Interviewer: The chemical problem here is a mixed surface: greasy strand residues lie beside positively charged ones, so a binder has to cover oil and answer charge at once. The target is the UPF0248 protein Calag_0801 from Caldisphaera, and the binder is a nanobody. Numbering simply runs along each chain as shown.
Target sequence: MAKKRSKIKDIISKAIYSDKKETYTITYIDRTNDYGIRLLQITTDEVFAVSNWAITLNDNETVIPIHRIVEIKDNDGKILWKKGVK
Starting nanobody: QVQLQESGGGLVQAGGSLRLSCAASGSISDFNYMGWYRQAPGKEREFVAGIIDVGDTGYADSVKGRFTISRDNDTVYLQMNSLKPEDTAVYYCAATNRYTDFGPGDLDYWGQGTQVTVSS

The predicted pose of the binder on its target:
Amino acid sequence: MAKKRSKIKDIISKAIYSDKKETYTITYIDRTNDYGIRLLQITTDEVFAVSNWAITLNDNETVIPIHRIVEIKDNDGKILWKKGVK
Amino acid sequence: QVQLQESGGGLVQAGGSLRLSCAASGSISDFNYMGWYRQAPGKEREFVAGIIDVGDTGYADSVKGRFTISRDNDTVYLQMNSLKPEDTAVYYCAATNRYTDFGPGDLDYWGQGTQVTVSS
């Protein structure tokens, strides 16, 4: 089911395509051989495009799969979405 | 001030098991990341296992399938099974709220360590 991916896509799309310019902070997992896991953050100002499967950053090279996203917060720090929270 | 205290180390025969615990106390409690690191004599401190607040985990290749990290609030555990003599080291708990690659140099809080010795 794509319900989690659709919700994440909708939240990010709202930030990048709406007339109200609001910046969200996206936290995601990256996996490395050195330390197994790391947490990285980007803002929706860095996002070029979003789909049900991935976000593409403005460098047109960085692609982050939607399933790697663990948290999205608004600019006040309010959690808009977090993995494992209903 | 935050303090981390490890427990559960000791002497065990190869093939055996140990469970390490680390409790956090002080003014900060909901860490984004807690992890285990180890240092054998004459070697640099190395990553063993880590867990983030949403439950995702990472492991060093040398311990995958043998060690399991788990977390209950500000207490982190390391279940160590099928222990080998090369697992002998001082094991350290560490924590941070930073967004980083979680290398030994990137962590804000460290425990004092607990000795694990695996005899052949």
């Amino acid at each position: 089911m794509a319900k989690k991916r659709s919700k994440i896509k909708d939240i990010i799309s709202k930030a990048i395509y709406s007339d109200k310019k609001e910046t969200y902070t996206i936290t995601y997992i990256d996996r490395t051989n050195d330390y197994g896991i790391r947490l990285l953050q980007i803002t929706t100002d860095e996002v070029f495009a979003v789909s049900n499967w991935a976000i593409t950053l403005n460098d047109n090279e960085t692609v982050i799969p939607i399933h790697r996203i663990v948290e999205i917060k608004d600019n006040d720090g309010k959690i808009l979405w977090k993995k494992g929270v209903k | 001030q935050v303090q981390l205290q490890e427990s559960g180390g000791g002497l065990v025969q190869a093939g055996g098991s140990l469970r390490l615990s680390c409790a956090a106390s002080g003014s900060i409690s909901d860490f984004n990341y807690m992890g285990w690191y180890r240092q054998a004599p004459g070697k640099e401190r190395e990553f063993v296992a880590g867990i983030i607040d949403v439950g995702d985990t990472g492991y060093a290749d040398s311990v995958k399938g043998r060690f399991t990290i788990s977390r209950d609030n500000d207490t982190v555990y390391l279940q160590m099974n099928s222990l080998k003599p090369e697992d002998t080291a001082v094991y350290y708990c560490a924590a941070t709220n930073r967004y980083t690659d979680f290398g030994p140099g990137d962590l804000d809080y460290w425990g004092q360590g607990t000795q694990v010795t695996v005899s052949s």
How does the starting design meet that surface?

Designer: In the model, the binder's I52, Y99 and F102 cover the target's greasy strands, including I29, I37 and L39. Binder residues D53 and D56 pair with the target's positive K82, R31 and K83, while F47 and P104 rest against its Y35. All of this is modeled: both the structures and the effects on binding are computed estimates, and no experiment has tested them. I call the best design so far the parent sequence.

Interviewer: Take D56Y, G58T and L107M together. Is this variant predicted to bind the target less well than the parent sequence?

Designer: No, comparable binding is predicted, so the parent sequence stays as it is. D56 packs on the target's I29 and forms salt bridges with R31 and K83. Y56 keeps I29 and adds packing and a hydrogen bond to K83, but has no charge to offer. G58 hardly meets the target, whereas T58 hydrogen-bonds to the backbone of Y35 and packs on I37. Position 107 has no steady contact either way. Perhaps the new contacts roughly offset the lost charge pairing.

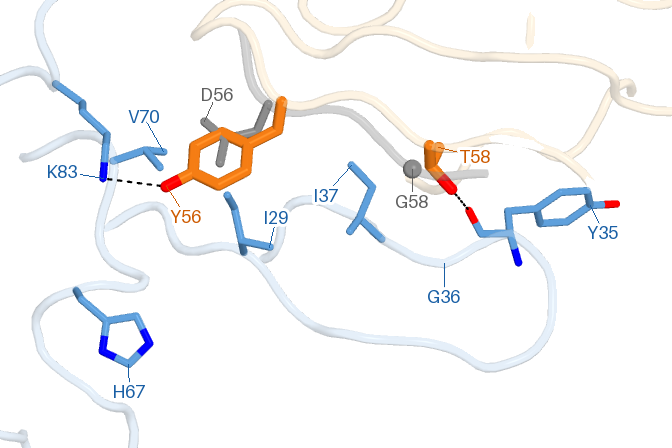
D56Y and G58T near the target's I29, Y35, I37 and K83, with the old side chains in gray, the new ones in orange and the target's residues in blue. In every panel, a dashed line is a polar contact in that particular model; the text counts only contacts that most of the models share.

Interviewer: Now S29T with G58T, leaving D56 alone. How does that alter the way the binder recognises the target?

Designer: Recognition is predicted to improve, and both mutations carry forward. T58 again hydrogen-bonds to the backbone of the target's Y35, and it packs on G36 and I37, where glycine offered almost nothing. Position 29 has no steady contact before or after. Elsewhere, D101 gains a hydrogen bond from its backbone to the target's N33 but loses its packing on Y35. A small side chain with a hydroxyl plausibly suits position 58, though the two mutations are not tested apart.

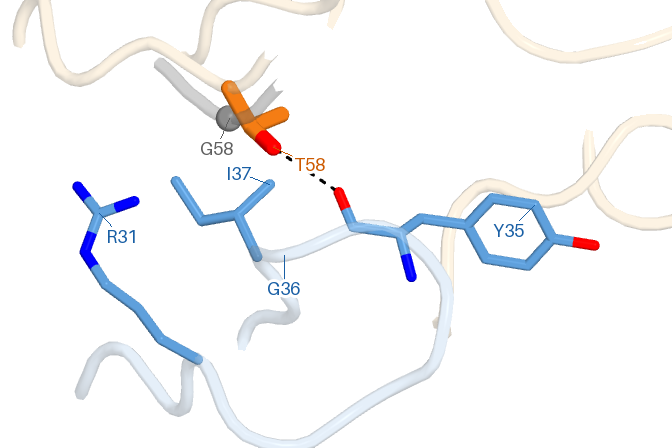
G58T beside the target's R31, Y35, G36 and I37.

Interviewer: True or false: I52P, T100N and G103P together are predicted to boost the binder's affinity for the target.

Designer: False; predicted affinity goes down sharply, and the parent sequence stands. I52 packs on the target's I29, I37 and L39, while T100 and G103 only graze it. The model finds no pose it trusts for the variant, so there are no new contacts to compare. Proline has less greasy surface than isoleucine and is rigid, which may hurt at position 52, but the three changes can't be separated.

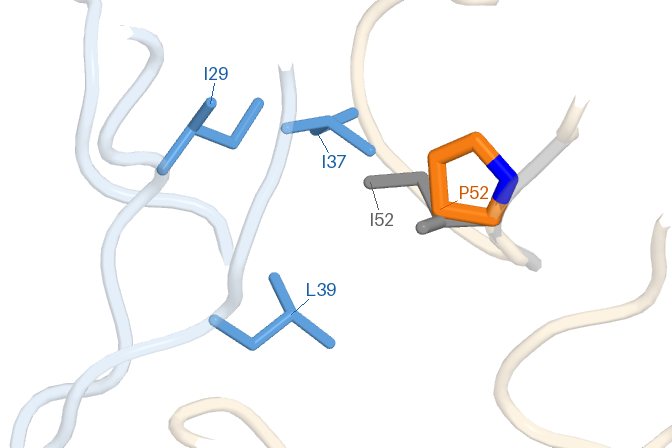
I52P laid onto the earlier design's pose, near the target's I29, I37 and L39.

Interviewer: Could T58I with Y99F be expected to give the binder a tighter hold on the target?

Designer: No, a much looser hold is predicted, so neither is kept. T58 supplies the hydrogen bond to the Y35 backbone, and Y99 packs on the target's T27, L39 and Q41. The variant's pose is too uncertain to read. Isoleucine can't make T58's side-chain hydrogen bond, which may be part of the cost. Phenylalanine keeps the ring, so the packing contacts alone don't show why Y99F would hurt, if it does.

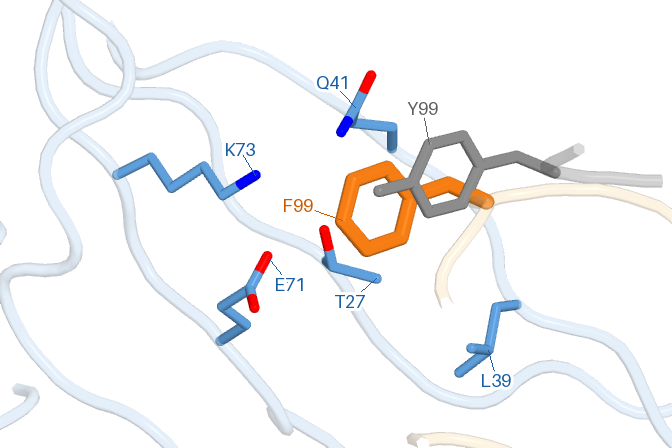
Y99F near the target's T27, L39, Q41, E71 and K73.

Interviewer: Relative to the parent sequence, are T58L, T100S and G103M predicted to raise or lower binding?

Designer: Lower it, the prediction says, and by a lot; the parent sequence is unchanged. T100 and G103 merely brush the target, while T58 both hydrogen-bonds and packs. No dependable pose emerges for the replacements. Leucine is bulkier than threonine and has no hydroxyl, a plausible handicap at 58, but its two companions may contribute.

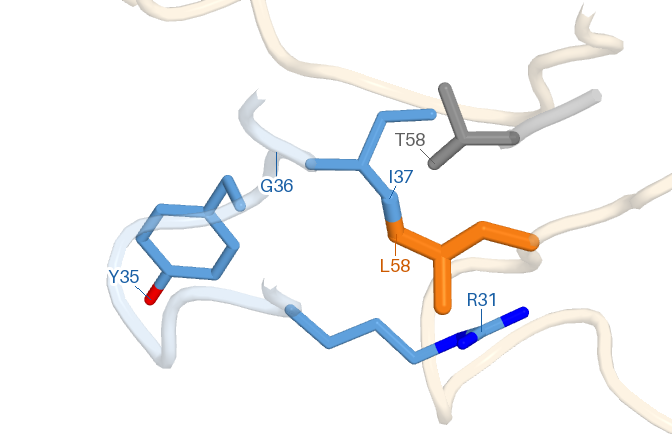
T58L beside the target's R31, Y35, G36 and I37.

Interviewer: Is N32V with G103Y predicted to reduce binding to the target?

Designer: Yes, the prediction is a large reduction, and both are dropped. Yet N32 only skims the target's L39, and G103 only skims Y35. With no trustworthy pose for V32 or Y103, the contacts don't explain so large a drop.

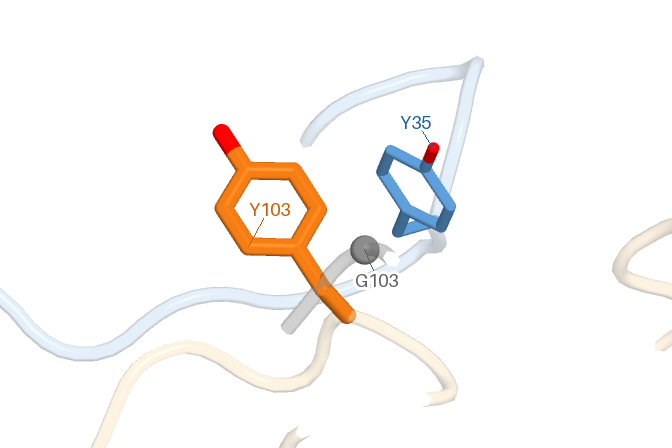
G103Y near the target's Y35.

Interviewer: Next, T58A, D101S and P104A. Is this variant predicted to bind less well than the parent sequence?

Designer: Yes, much weaker binding is predicted, and the parent sequence holds its place. In it, T58 makes its usual contacts, D101 forms a salt bridge with the target's R38 as well as its backbone bond to N33, and P104 packs on Y35. The variant's own contacts can't be modelled with confidence. Alanine is small but can't replace T58's hydrogen bond, one likely loss among three changes.

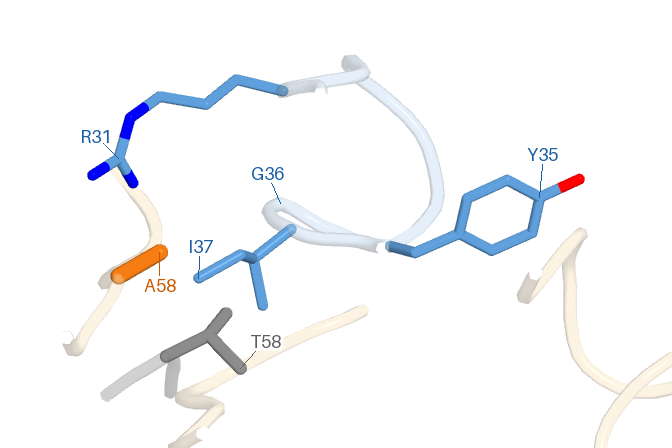
T58A beside the target's R31, Y35, G36 and I37.

Interviewer: How does T58I, this time with T100S, alter recognition of the target?

Designer: Recognition is predicted to worsen greatly, so nothing carries over. T100 touches the target's R38 and L39 only lightly, and serine keeps its hydroxyl. T58 has more to lose: its hydrogen bond to the Y35 backbone and its packing on G36 and I37. The new pose is unreliable, but the missing hydroxyl at 58 is again a reasonable suspect.

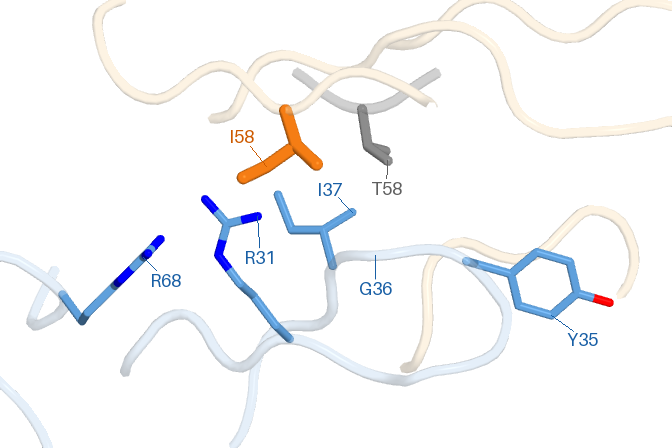
T58I near the target's R31, Y35, G36, I37 and R68.

Interviewer: True or false: V54G, D56Y and D101S are predicted to boost the binder's affinity.

Designer: False; affinity is predicted to fall steeply, and the parent sequence remains. V54 packs on the target's V70, K82 and K83. D56 packs on I29 and pairs with R31 and K83, and D101 pairs with R38. What replaces those contacts is unclear, as the model reaches no firm pose. Glycine has no side chain to pack with, and two negative charges also go, so the blame may well be shared.

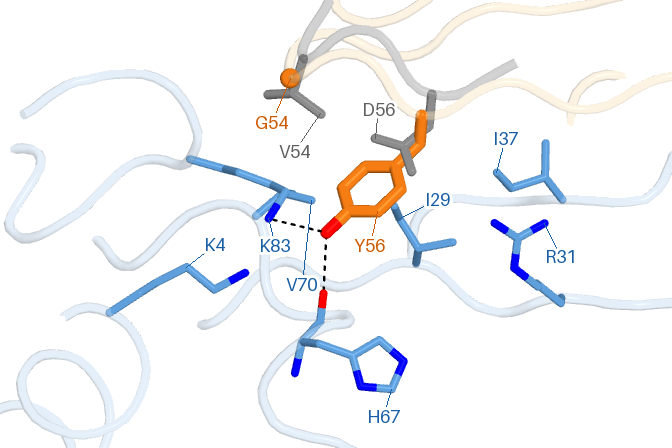
V54G and D56Y near the target's I29, R31, V70 and K83.

Interviewer: Could V54L, T58R and F102L be expected to give the binder a tighter hold?

Designer: No, a far looser hold is predicted, and all three are set aside. V54 and T58 make the contacts already described, and F102 packs on the target's I37, R38 and L39. The variant yields no pose worth interpreting. Arginine is long and positively charged, probably a poor swap for small, neutral threonine on a surface already rich in positive charge. Losing the ring at 102 could matter too.

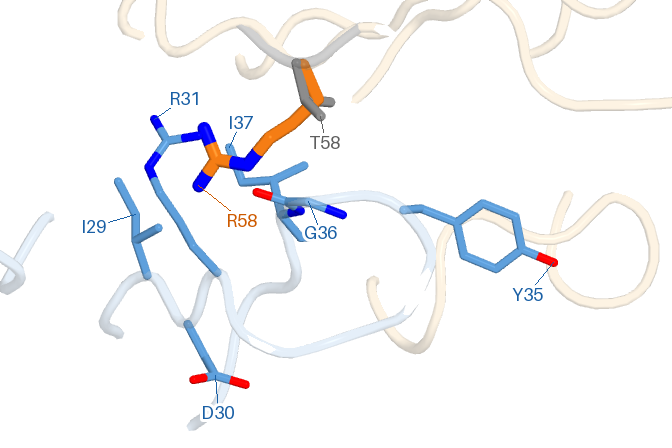
T58R laid onto the earlier design's pose, near the target's R31, Y35, G36 and I37.

Interviewer: Is D53N with D101N predicted to raise or lower binding?

Designer: Lower it, by a plain predicted margin; the parent sequence is kept. D53 has a salt bridge with the target's K82, and D101 has one with R38. The variant's contacts remain unresolved. Asparagine is close to aspartate in size but uncharged, so giving up both pairings with no clear replacement may explain the loss.

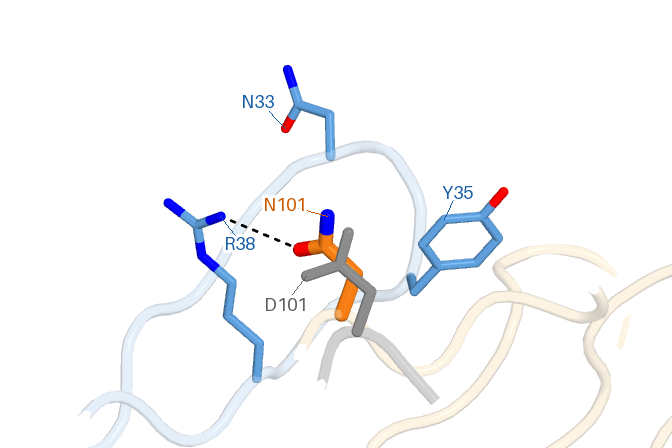
D101N near the target's N33, Y35 and R38.

Interviewer: Is the variant with D53T, V54G and G103A predicted to reduce binding to the target?

Designer: Yes, a large reduction is predicted, and none of the three is adopted. D53 pairs with K82, V54 packs on V70, K82 and K83, and G103 barely meets Y35. No credible pose shows what follows. Removing the side chain at 54 likely sacrifices packing, but D53T also removes a charge, so the effects stay tangled.

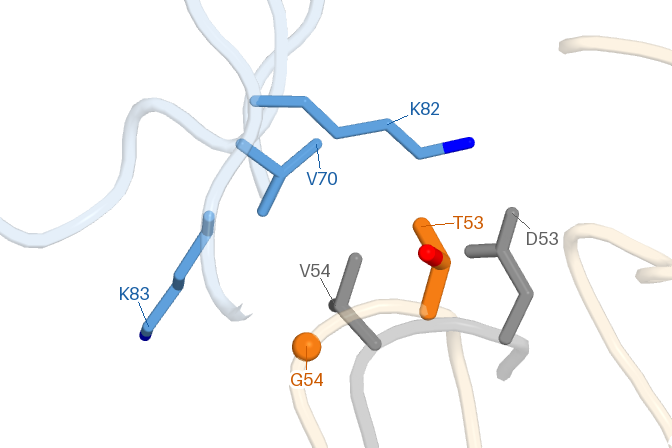
D53T and V54G near the target's V70, K82 and K83.

Interviewer: Consider Y33L, V54T and D101S. Is weaker binding predicted here than for the parent sequence?

Designer: No, better binding is predicted, and all three carry forward. Y33 has no steady contact, while L33 packs on the target's L39. T54 keeps only K83 of V54's contacts. S101 packs on R38 but gives up the salt bridge and the backbone bond to N33. Elsewhere, Y99 gains a hydrogen bond to K73, T100 gains a backbone-to-backbone one with L39, and F102 packs on Y35 instead of R38; D56 loses its pairing with R31. Greasy L33 against greasy L39 is a plausible benefit, though no variant isolates it.

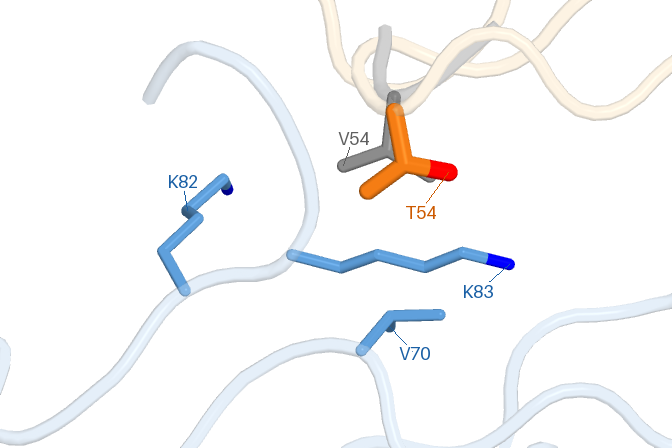
V54T near the target's V70, K82 and K83.

Interviewer: How does adding D53L, G55I and L107M alter recognition?

Designer: Recognition is predicted to improve again, and all three join the parent sequence. L53 trades the salt bridge with K82 for packing on V70. I55 packs on V70 and K83, where G55 had no steady contact, and M107 still touches nothing steadily. I52 also picks up I37 and R38, and N32 now packs on L39. In exchange, T54 and D56 lose their contacts with K83, and Y99 loses its bond to K73. Covering greasy V70 with greasy side chains probably helps, though L53 and I55 arrive together.

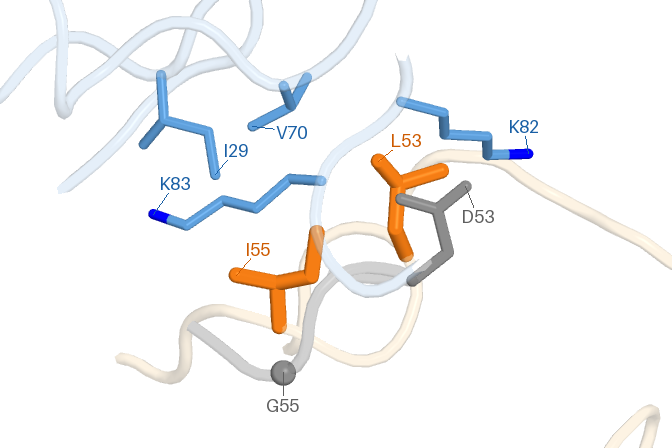
D53L and G55I near the target's I29, V70, K82 and K83.

Interviewer: True or false: T57I with T100M is predicted to boost affinity.

Designer: False; a steep drop in affinity is predicted, and the parent sequence stays. T57 just grazes the target's I37, and T100's hydrogen bond with L39 runs backbone to backbone. The variant has no pose to rely on, and these contacts don't explain why changing the side chains would cost so much.

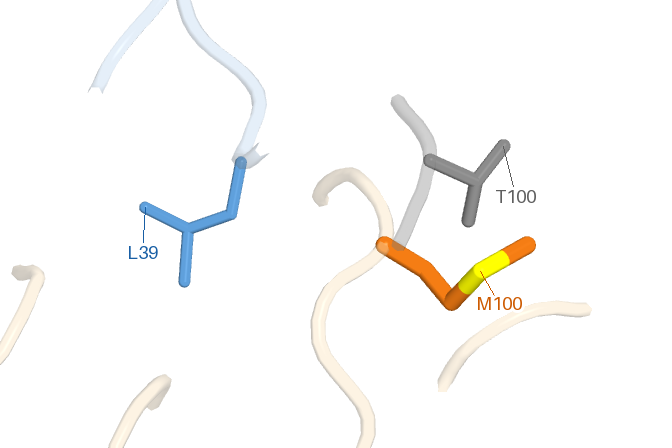
T100M near the target's L39.

Interviewer: Could Y99Q with G103F be expected to tighten the hold?

Designer: No, a much looser hold is predicted, and neither is retained. Y99 packs on the target's T27, L39, L40 and Q41 and hydrogen-bonds to Q41; G103 makes only glancing contact with Y35. The new arrangement can't be modelled confidently. Glutamine can hydrogen-bond but has no aromatic ring, so lost packing is a likely factor, with G103F's share unknown.

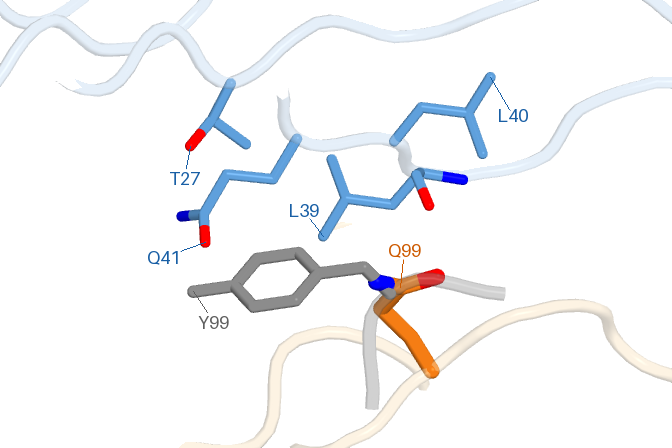
Y99Q laid onto the earlier design's pose, near the target's T27, L39, L40 and Q41.

Interviewer: And I52F, T58F and G103Q: are they predicted to raise or lower binding?

Designer: Lower it, and heavily, by the model's prediction, so the parent sequence is untouched. I52 packs on the target's I29, I37, R38 and L39, and T58 holds the Y35 backbone and packs on I37. The model again commits to no pose. Phenylalanine is bulkier than either residue and can't make T58's hydrogen bond, a plausible double cost, with G103Q as a further unknown.

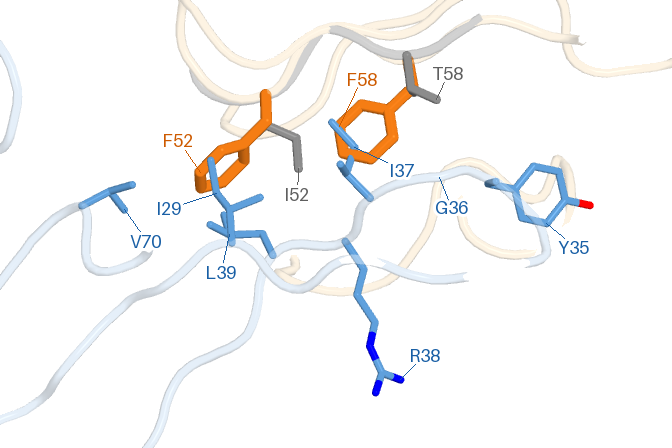
I52F and T58F laid onto the earlier design's pose, near the target's I29, Y35, I37 and L39.

Interviewer: Which design is best overall, then?

Designer: The parent sequence as it stood after D53L, G55I and L107M. Relative to the start it carries S29T, Y33L, D53L, V54T, G55I, G58T, D101S and L107M. It is predicted to bind far better than the start, with moderate confidence in its modeled interface.
Final design: QVQLQESGGGLVQAGGSLRLSCAASGSITDFNLMGWYRQAPGKEREFVAGIILTIDTTYADSVKGRFTISRDNDTVYLQMNSLKPEDTAVYYCAATNRYTSFGPGDMDYWGQGTQVTVSS

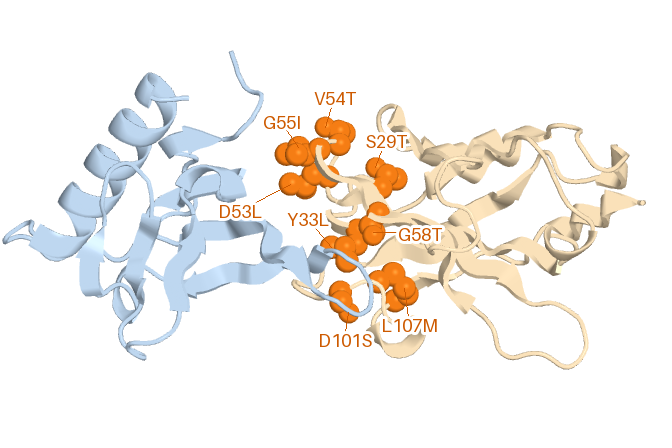
The whole final complex, with the target in pale blue, the binder in pale orange and the side chains that differ from the start as orange spheres.

Interviewer: So what does this target want from a binder?

Designer: The predictions favor a greasy core with a few well-placed polar contacts. Keep isoleucine at 52, over the target's I29, I37 and L39; proline and phenylalanine there both appear in variants with large predicted losses. Keep tyrosine at 99, which offers both a ring and a hydroxyl, and an aromatic at 102. Leucine at 33 and 53 and isoleucine at 55 add greasy cover over L39 and V70.

At 58, threonine is favored: small, with a hydroxyl that reaches the Y35 backbone. Alanine, isoleucine, leucine, phenylalanine and arginine all appear in variants predicted to do far worse, though never alone.

Charge pairing looks useful but replaceable. Losing it at 53 and 101 together goes badly with asparagine in the predictions, yet L53 and S101 both sit in the best design. S101 also appears in two variants with large predicted losses, so its value seems to depend on its companions. At 54, valine and threonine are both workable, while glycine is best avoided and leucine is doubtful.

Finally, leave G103 alone. Every replacement tried there comes with a large predicted loss, always alongside other mutations, and the contacts don't say why.